The target is a Single Cache domain-containing protein from Bdellovibrionales.

Target sequence: MSFGAASALAANDNCTAAKKFAVCNDDVVKERVDWACALVEKKGKDALPEINSMRYECCGEPDYVWINDLQPKMVMHPIQPNLDGKDLADKKDPKGKPLFVAFVEAVTKTPSGDWVDYMWQKYGESDATPKKSWVKKCKVGKTKENWVVGSGTWK

Starting minibinder sequence: QAAYGGPMTAAGLRQFYEERIAIMEEDLRQALADPSSSESEIENNRRTLEQLQRDYRAWLARQ

Here is the predicted structure of the unmutated complex.
């Protein structure tokens, strides 16, 4: 894997202008998380339907933004909405990583954002695939609550 | 903000709530039918469903 964020195009060669969305790189992922974070900050829970509906393509896959709280509990997952409201502390990827705990730790250490590697299912697939996600700590409207807002790209 | 999705339509918001409420209703039904389900799982599912329903009613009231 080559690059900083600006040069991620080499790793994402299959992300071409023929795709429906912009070429995916690390900056595209960060921009989508920033967009979602701004909506959460402005509208709180009223941002959830708009964030849920947004998709973008990263290397030929539909990508999305999810949100969990700091317990961690799922707030909104666009692809696996059955997770909404569920406690995530014991949820592990197939390699045993407690990925949602890792997201909370990452945003607690670096609230402005950080990358986390893990395994996750693509839409319509049963097997988990390597993913990295940018996660950010976002204030929920005018409340004292904060959420993790995240989005990733498939490796 | 960047213009990635624009404002949701009323139909889109209705679909968001109705889809999630239906999912949580089924989860609650399955938990209630499963002897191995814990009381805390059932209560969490009830609370989540009730919050979704409350949020949907609040949104409808603002329309």
């Amino acid at each position: 894997m080559s690059f900083g964020a600006a040069s991620a195009l080499a790793a994402n060669d299959n992300c071409t202008a023929a795709k429906k969305f912009a070429v995916c790189n690390d900056d595209v992922v960060k921009e989508r998380v920033d967009w979602a974070c701004a909506l959460v900050e402005k509208k709180g829970k009223d941002a959830l339907p708009e964030i849920n509906s947004m998709r973008y393509e990263c290397c030929g896959e539909p990508d999305y933004v999810w949100i969990n709280d700091l317990q961690p509990k799922m707030v909104m997952h666009p692809i696996q909405p059955n997770l909404d409201g569920k406690d995530l502390a014991d949820k592990k990827d197939p390699k045993g990583k407690p990925l949602f705990v890792a997201f909370v730790e990452a945003v607690t250490k670096t609230p402005s954002g950080d990358w986390v590697d893990y395994m996750w299912q693509k839409y319509g697939e049963s097997d988990a695939t390597p993913k990295k996600s940018w996660v950010k700590k976002c204030k929920v409207g005018k409340t004292k609550e904060n959420w993790v807002v995240g989005s990733g790209t498939w490796k | 903000q960047a213009a990635y999705g624009g404002p949701m339509t009323a139909a889109g918001l209705r679909q968001f709530y109705e889809e999630r409420i239906a999912i949580m209703e089924e989860d609650l039904r399955q938990a209630l039918a499963d002897p191995s389900s814990s009381e805390s799982e059932i209560e969490n599912n009830r609370r989540t469903l009730e919050q979704l329903q409350r949020d949907y009613r609040a949104w409808l009231a603002r329309q």

All structures and outcomes here are computed rather than measured, with each design judged at its predicted interface.

## Variant 1: G5F/R20V

Binder G5, in the N-terminal loop, only grazes target W35 and E50. Binder R20, on helix 1, hydrogen-bonds to the target's N52 and H77 backbone and forms a salt bridge with its D84. With G5F/R20V, predicted affinity decreases sharply, and the starting design remains the baseline.

The variant has no reliable placement on the target. Valine cannot reproduce arginine's polar contacts, a likely cause, although replacing a flexible glycine may also matter.

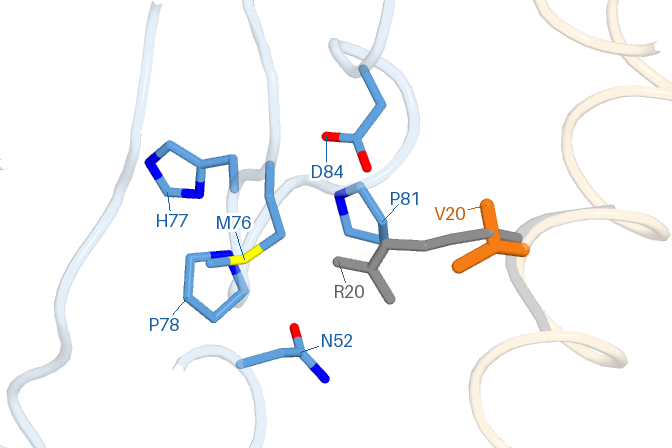
R20V is overlaid on the baseline pose, with the old side chain gray, the new one orange and target residues, including N52, H77 and D84, blue. In every panel, a dashed line is a polar contact in that particular model; the text goes by what most predictions agree on, which may be fewer bonds.

## Variant 2: I23Q/D27N

On binder helix 1, I23 rests against target P81 and N82, while D27 pairs with target K86. The I23Q/D27N variant ranks far lower and is set aside.

Its binding mode is uncertain. One edit makes a nonpolar contact polar and the other removes a charge, so either could be responsible.

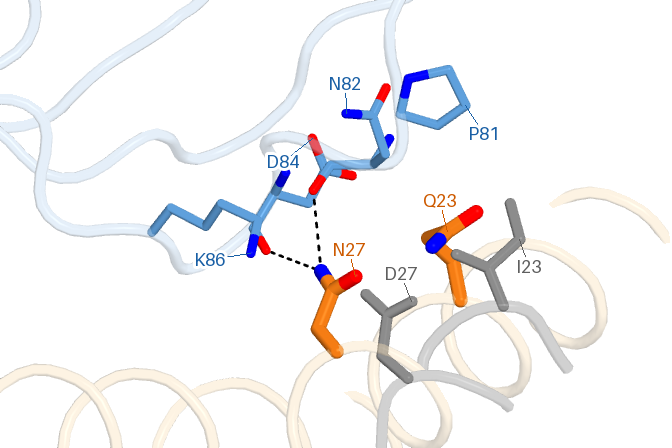
I23Q/D27N is shown with target P81, N82, D84 and K86.

## Variant 3: Y4P

Y4, in the binder's loop, hydrogen-bonds to target E31 and lies against target R32 and W35. Y4P is predicted to diminish binding, so tyrosine stays.

No dependable pose emerges. Proline lacks both the aromatic face and the hydroxyl, and it restricts the backbone, which probably leaves the loop a poorer match for the target helix.

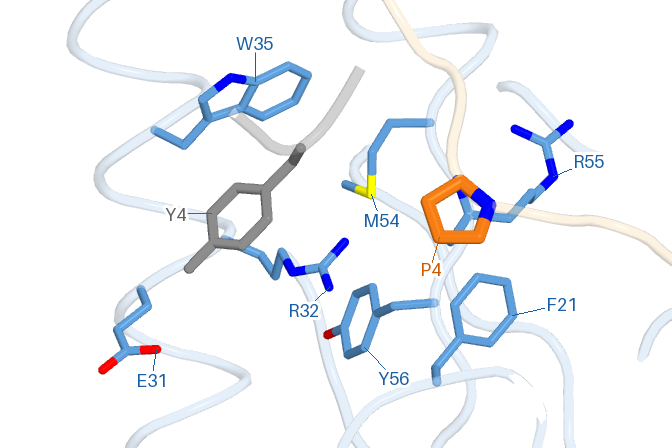
Y4P is laid onto the baseline pose beside target E31, R32 and W35.

## Variant 4: A2L/M24Y

Binder A2, in the loop, has only marginal contact with target W35, as does M24 on helix 1 with target D84. The A2L/M24Y variant is expected to be a stronger binder and becomes the baseline.

L2 now leans on target E31, while Y24 lies against target D84 and hydrogen-bonds to it. The larger side chains seem to reach surface that was little used, though their contributions cannot be separated.

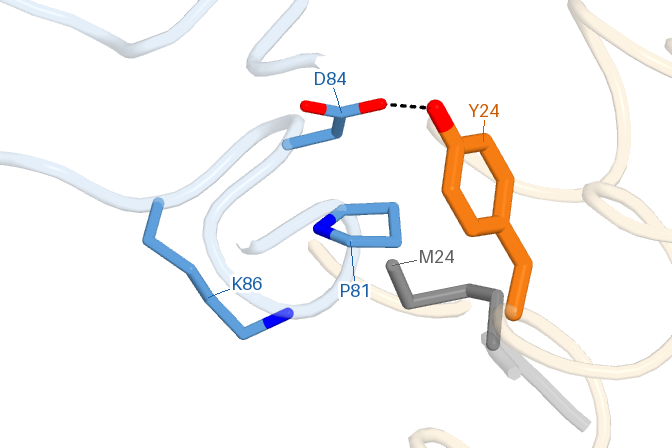
M24Y appears with target P81, D84 and K86.

## Variant 5: I23V

In this baseline, I23 on binder helix 1 touches target P81. I23V shortens it by a carbon. Predicted affinity increases, and the edit is carried forward.

V23 touches the same proline, so the contacts do not explain the gain. The smaller side chain may let the helix settle more comfortably.

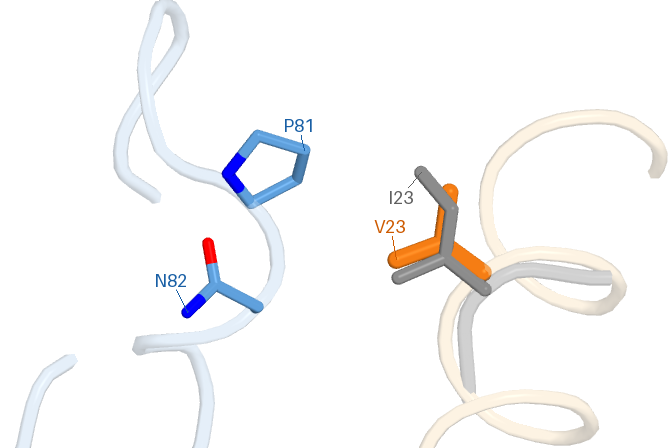
I23V is drawn next to target P81 and N82.

## Variant 6: Q51D

Q51, on binder helix 2, just brushes target K45. The Q51D variant ranks higher and takes over as the baseline.

D51 makes no persistent target contact, and binder R62 loses its salt bridge to target D46, leaving the gain unexplained by direct contacts. Longer-range attraction between the new carboxylate and target K45 is one possibility.

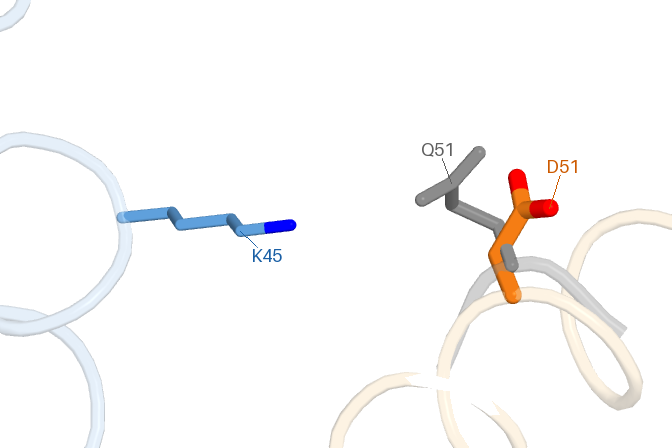
Q51D is shown near target K45.

## Variant 7: D27N

Binder D27 sits against target N82 and forms a salt bridge with target K86. D27N, which keeps the shape but removes the charge, is predicted to diminish binding greatly and is dropped.

N27 instead hydrogen-bonds to the backbone of target D84. Binder Y24 shifts its hydrogen bond from target D84 to the G85 backbone, R20 loses its bond to target H77, and V23 parts from target N82. The salt bridge appears to hold this whole stretch of helix 1 in register.

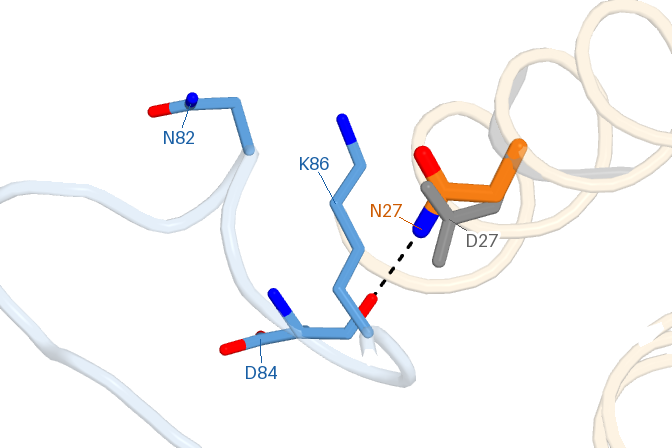
D27N is shown with target N82, D84 and K86, with the baseline binder laid onto the variant's pose.

## Variant 8: R20Y/Y24L

Binder R20 bonds to target N52, H77 and D84 and touches P81, while binder Y24 also hydrogen-bonds to that aspartate. The R20Y/Y24L variant is expected to be a much weaker binder, and the baseline stands.

The complex cannot be modelled with confidence. Together the edits strip target D84 of its salt bridge and its hydroxyl partner, which plausibly accounts for the loss.

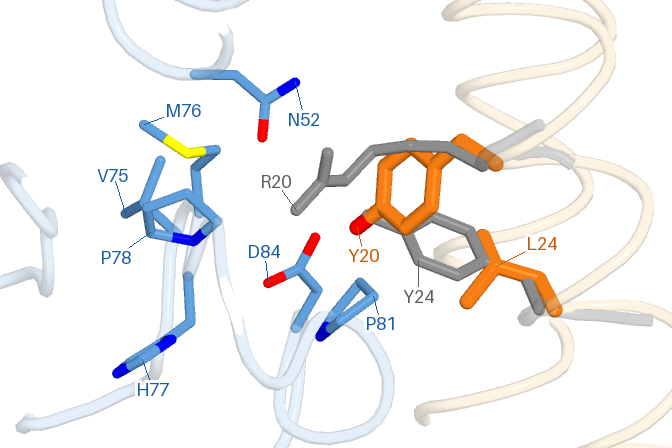
R20Y/Y24L is overlaid on the baseline pose among target N52, H77, P81 and D84.

## Variant 9: L2F/F16W

L2 in the binder's loop contacts target E31 and W35, and F16 on helix 1 nestles against target L48, P49 and N52. Enlarging both with L2F/F16W gives a variant that ranks far lower, and neither edit is kept.

F2 finds no lasting contact. W16 gains a hydrogen bond to target N52 but leaves L48. Binder R62 regains target D46, yet V23 loses target N82 and binder N44 loses its bond to target G85. The bulky indole may displace the binder, or the lost loop contact may be to blame.

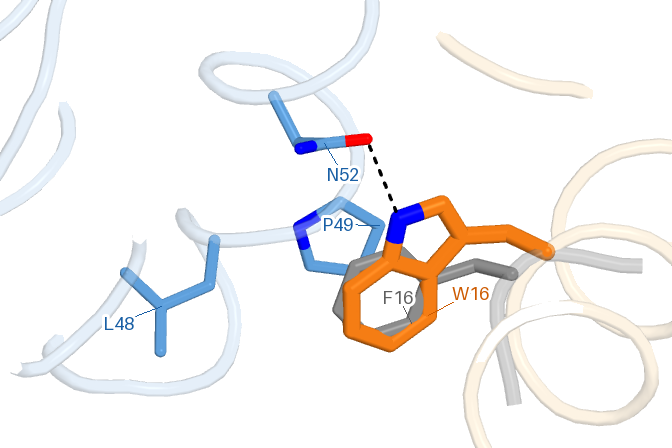
F16W is drawn with target L48, P49 and N52.

## Variant 10: Y4D/D27K

Binder Y4 lies along target E31, R32 and W35, and binder D27 meets target N82 and K86. Predicted affinity decreases steeply with Y4D/D27K, leaving the baseline unchanged.

No clear pose is found. Besides removing a ring and a salt bridge, the edits could set like charges together: D4 near target E31, and K27 near target K86.

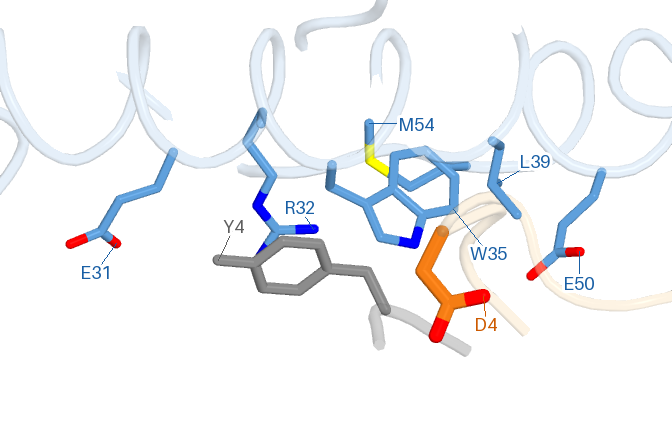
Y4D is placed on the baseline pose near target E31, R32 and W35.

## Variant 11: V23Y

Binder V23 fits against target P81 and N82. With V23Y, the design is expected to be a far weaker binder, so valine is retained.

The variant has no well-defined position on the target. Since valine also outranks isoleucine here, the likeliest reading is that the site has too little room for an aromatic ring.

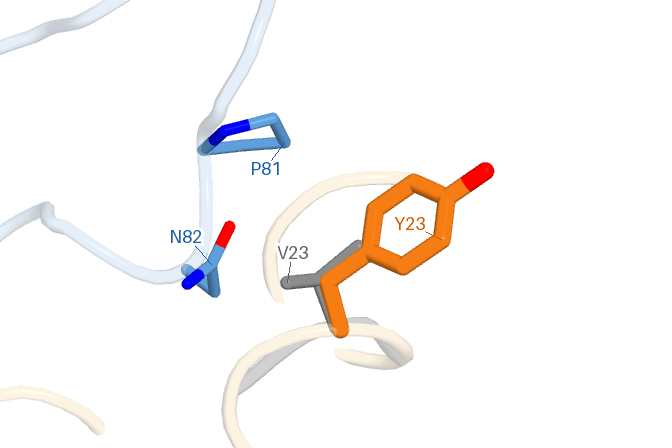
V23Y is overlaid on the baseline pose at target P81 and N82.

## Variant 12: F16I/D27T

Binder F16 covers target L48, P49 and N52, while D27 engages target N82 and K86. The F16I/D27T variant ranks much lower and is discarded.

Its placement is unreliable. Losing the charge at position 27 could be enough, as D27N suggests, so the result says little about isoleucine at 16.

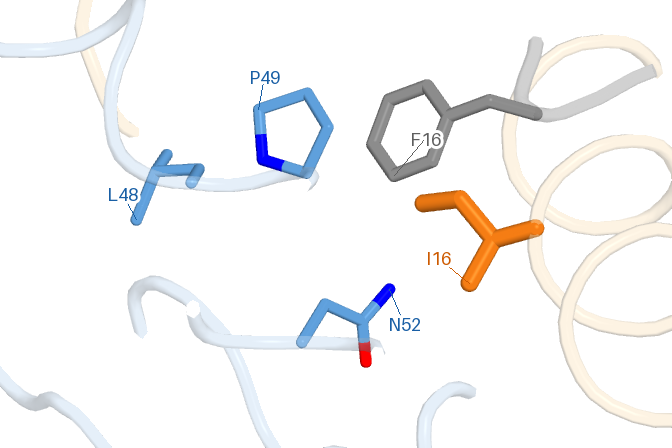
F16I appears beside target L48, P49 and N52.

## Variant 13: V23Y/N45R

V23 on binder helix 1 contacts target P81 and N82, and N45 on binder helix 2 hydrogen-bonds to target K86. V23Y/N45R is predicted to diminish binding severely, and the baseline holds.

As with V23Y alone, no convincing pose results. Arginine fails to offset the presumed crowding and might add repulsion from target K86.

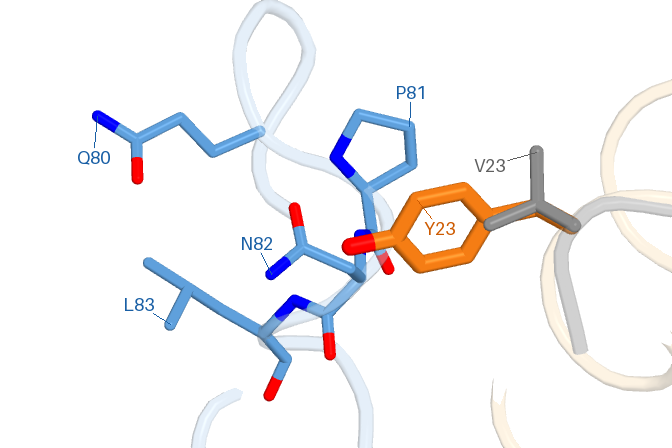
V23Y is laid onto the baseline pose with target Q80, P81, N82 and L83.

## Variant 14: N44L

N44, on binder helix 2, hydrogen-bonds to the backbone of target G85. With N44L, predicted affinity decreases greatly, so asparagine stays.

The bound arrangement becomes uncertain. Leucine is similar in size but its side chain cannot hydrogen-bond, which suggests that the amide helps fasten helix 2 to this target loop.

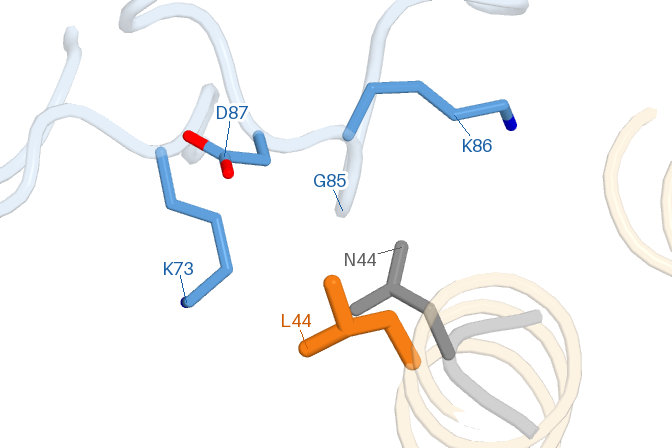
N44L is shown with target K73, G85, K86 and D87.

## Variant 15: M8F

M8, in the binder's loop, lies over target P49 and E50. The M8F variant ranks far below the baseline and is not adopted.

There is no trustworthy pose to inspect. Both residues are hydrophobic, so shape is the probable issue: methionine can bend along a surface where a rigid ring may not fit.

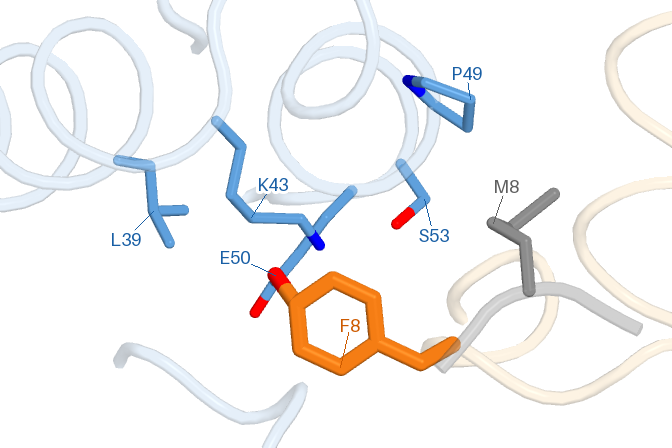
M8F is drawn near target P49, E50 and S53.

## Variant 16: R20Q/Y24L

Binder R20 and Y24 converge on target D84, with the arginine also reaching target N52, H77 and P81. The R20Q/Y24L variant is expected to be a much weaker binder, and both edits are dropped.

The binding mode is again unresolved. Glutamine can hydrogen-bond but may be too short, and it lacks arginine's charge. Y24L, shared with variant 8, could also underlie both results.

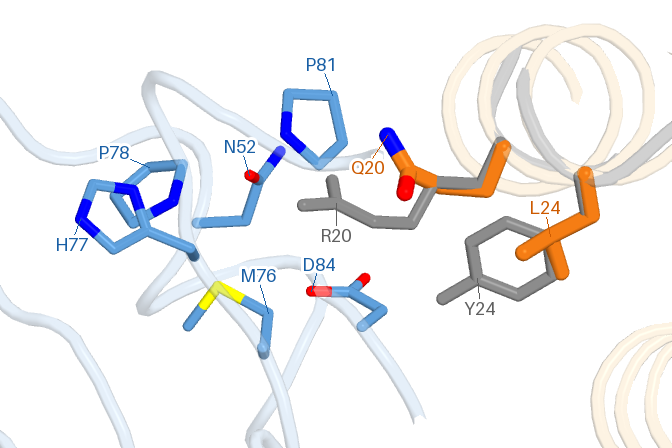
R20Q/Y24L is superimposed on the baseline pose with target N52, H77, P81 and D84.

## Variant 17: L13T/F16Y

On binder helix 1, L13 touches target P49, and F16 touches target L48, P49 and N52. L13T/F16Y is predicted to boost binding, and both edits enter the baseline.

T13 and Y16 keep the same partners. Elsewhere, binder R20 gains contact with target M76, and binder R62 recovers its salt bridge to target D46. Neither new hydroxyl shows a hydrogen bond to the target, so the benefit may come from a subtle reseating of the binder.

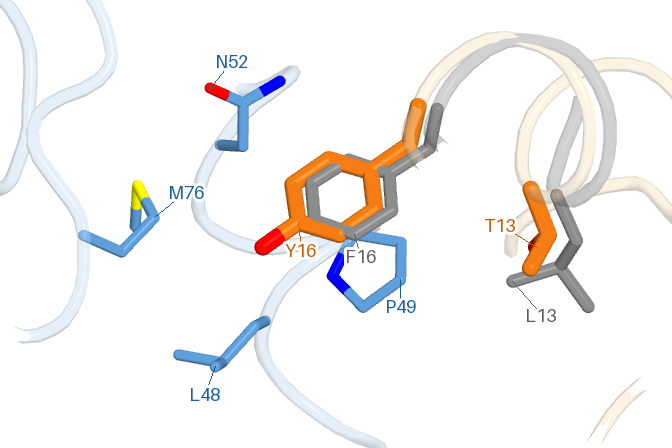
L13T/F16Y appears with target L48, P49, N52 and M76.

## Variant 18: A3R/D27N

Binder A3, in the loop, has no regular partner on the target, whereas D27 pairs with target K86. Predicted affinity decreases sharply with A3R/D27N, and the baseline is kept.

R3 merely skims target N14 and R55, and N27 scarcely reaches target N82. Binder Y4 loses contact with target W35, as does R20 with target M76. The missing salt bridge is the likely main cause, given variant 7, though R3 may also disturb the loop.

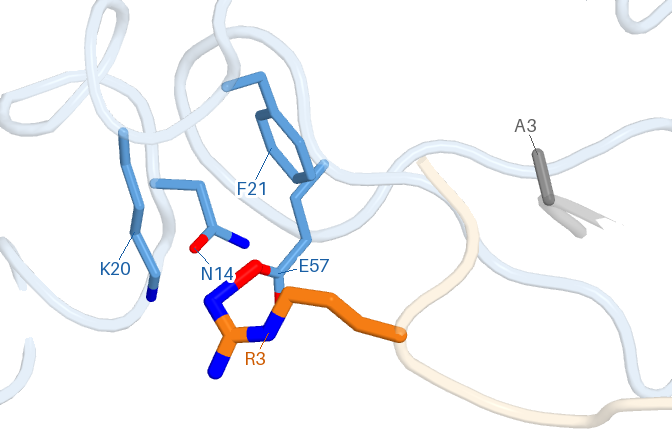
A3R is shown with target N14, K20, F21 and E57, with the baseline binder laid onto the variant's pose.

## The final design

The best design is variant 17, which carries A2L/L13T/F16Y/I23V/M24Y/Q51D and ranks far higher than the start.

Final sequence: QLAYGGPMTAAGTRQYYEERIAVYEEDLRQALADPSSSESEIENNRRTLEDLQRDYRAWLARQ

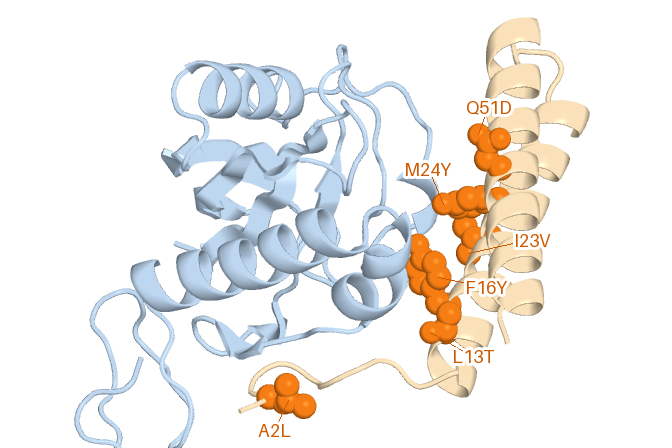
The whole final complex is shown with the target pale blue, the binder pale orange and the side chains that differ from the start as orange spheres.

The predictions favor a binder that meets the target's D84–K86 loop with well-matched polar groups. The clearest cases, each tested by a lone edit, are a negative charge at binder position 27 for target K86 and an amide at 44 for the target's G85 backbone. Arginine at 20 and tyrosine at 24 complete the network around target D84, with the arginine extending it to target N52 and H77, although neither position is edited in isolation.

Packing positions appear to need a close fit. The favored binder has a small valine at 23 against target P81 and N82, a flexible methionine at 8 over target P49 and E50, and a tyrosine at 4 along target E31, R32 and W35. Threonine at 13 and tyrosine at 16 are favored as a pair near target P49. On helix 2, binder D55 and R62 complement target K45 and D46, and aspartate is preferred to glutamine at 51 despite making no steady contact.

The predictions argue against neutralizing binder position 27, making 44 nonpolar, placing proline at 4, or putting an aromatic ring at 8 or 23. Paired edits that replace R20, or that bring tryptophan or isoleucine to 16, also fare poorly, though the cause there is less certain.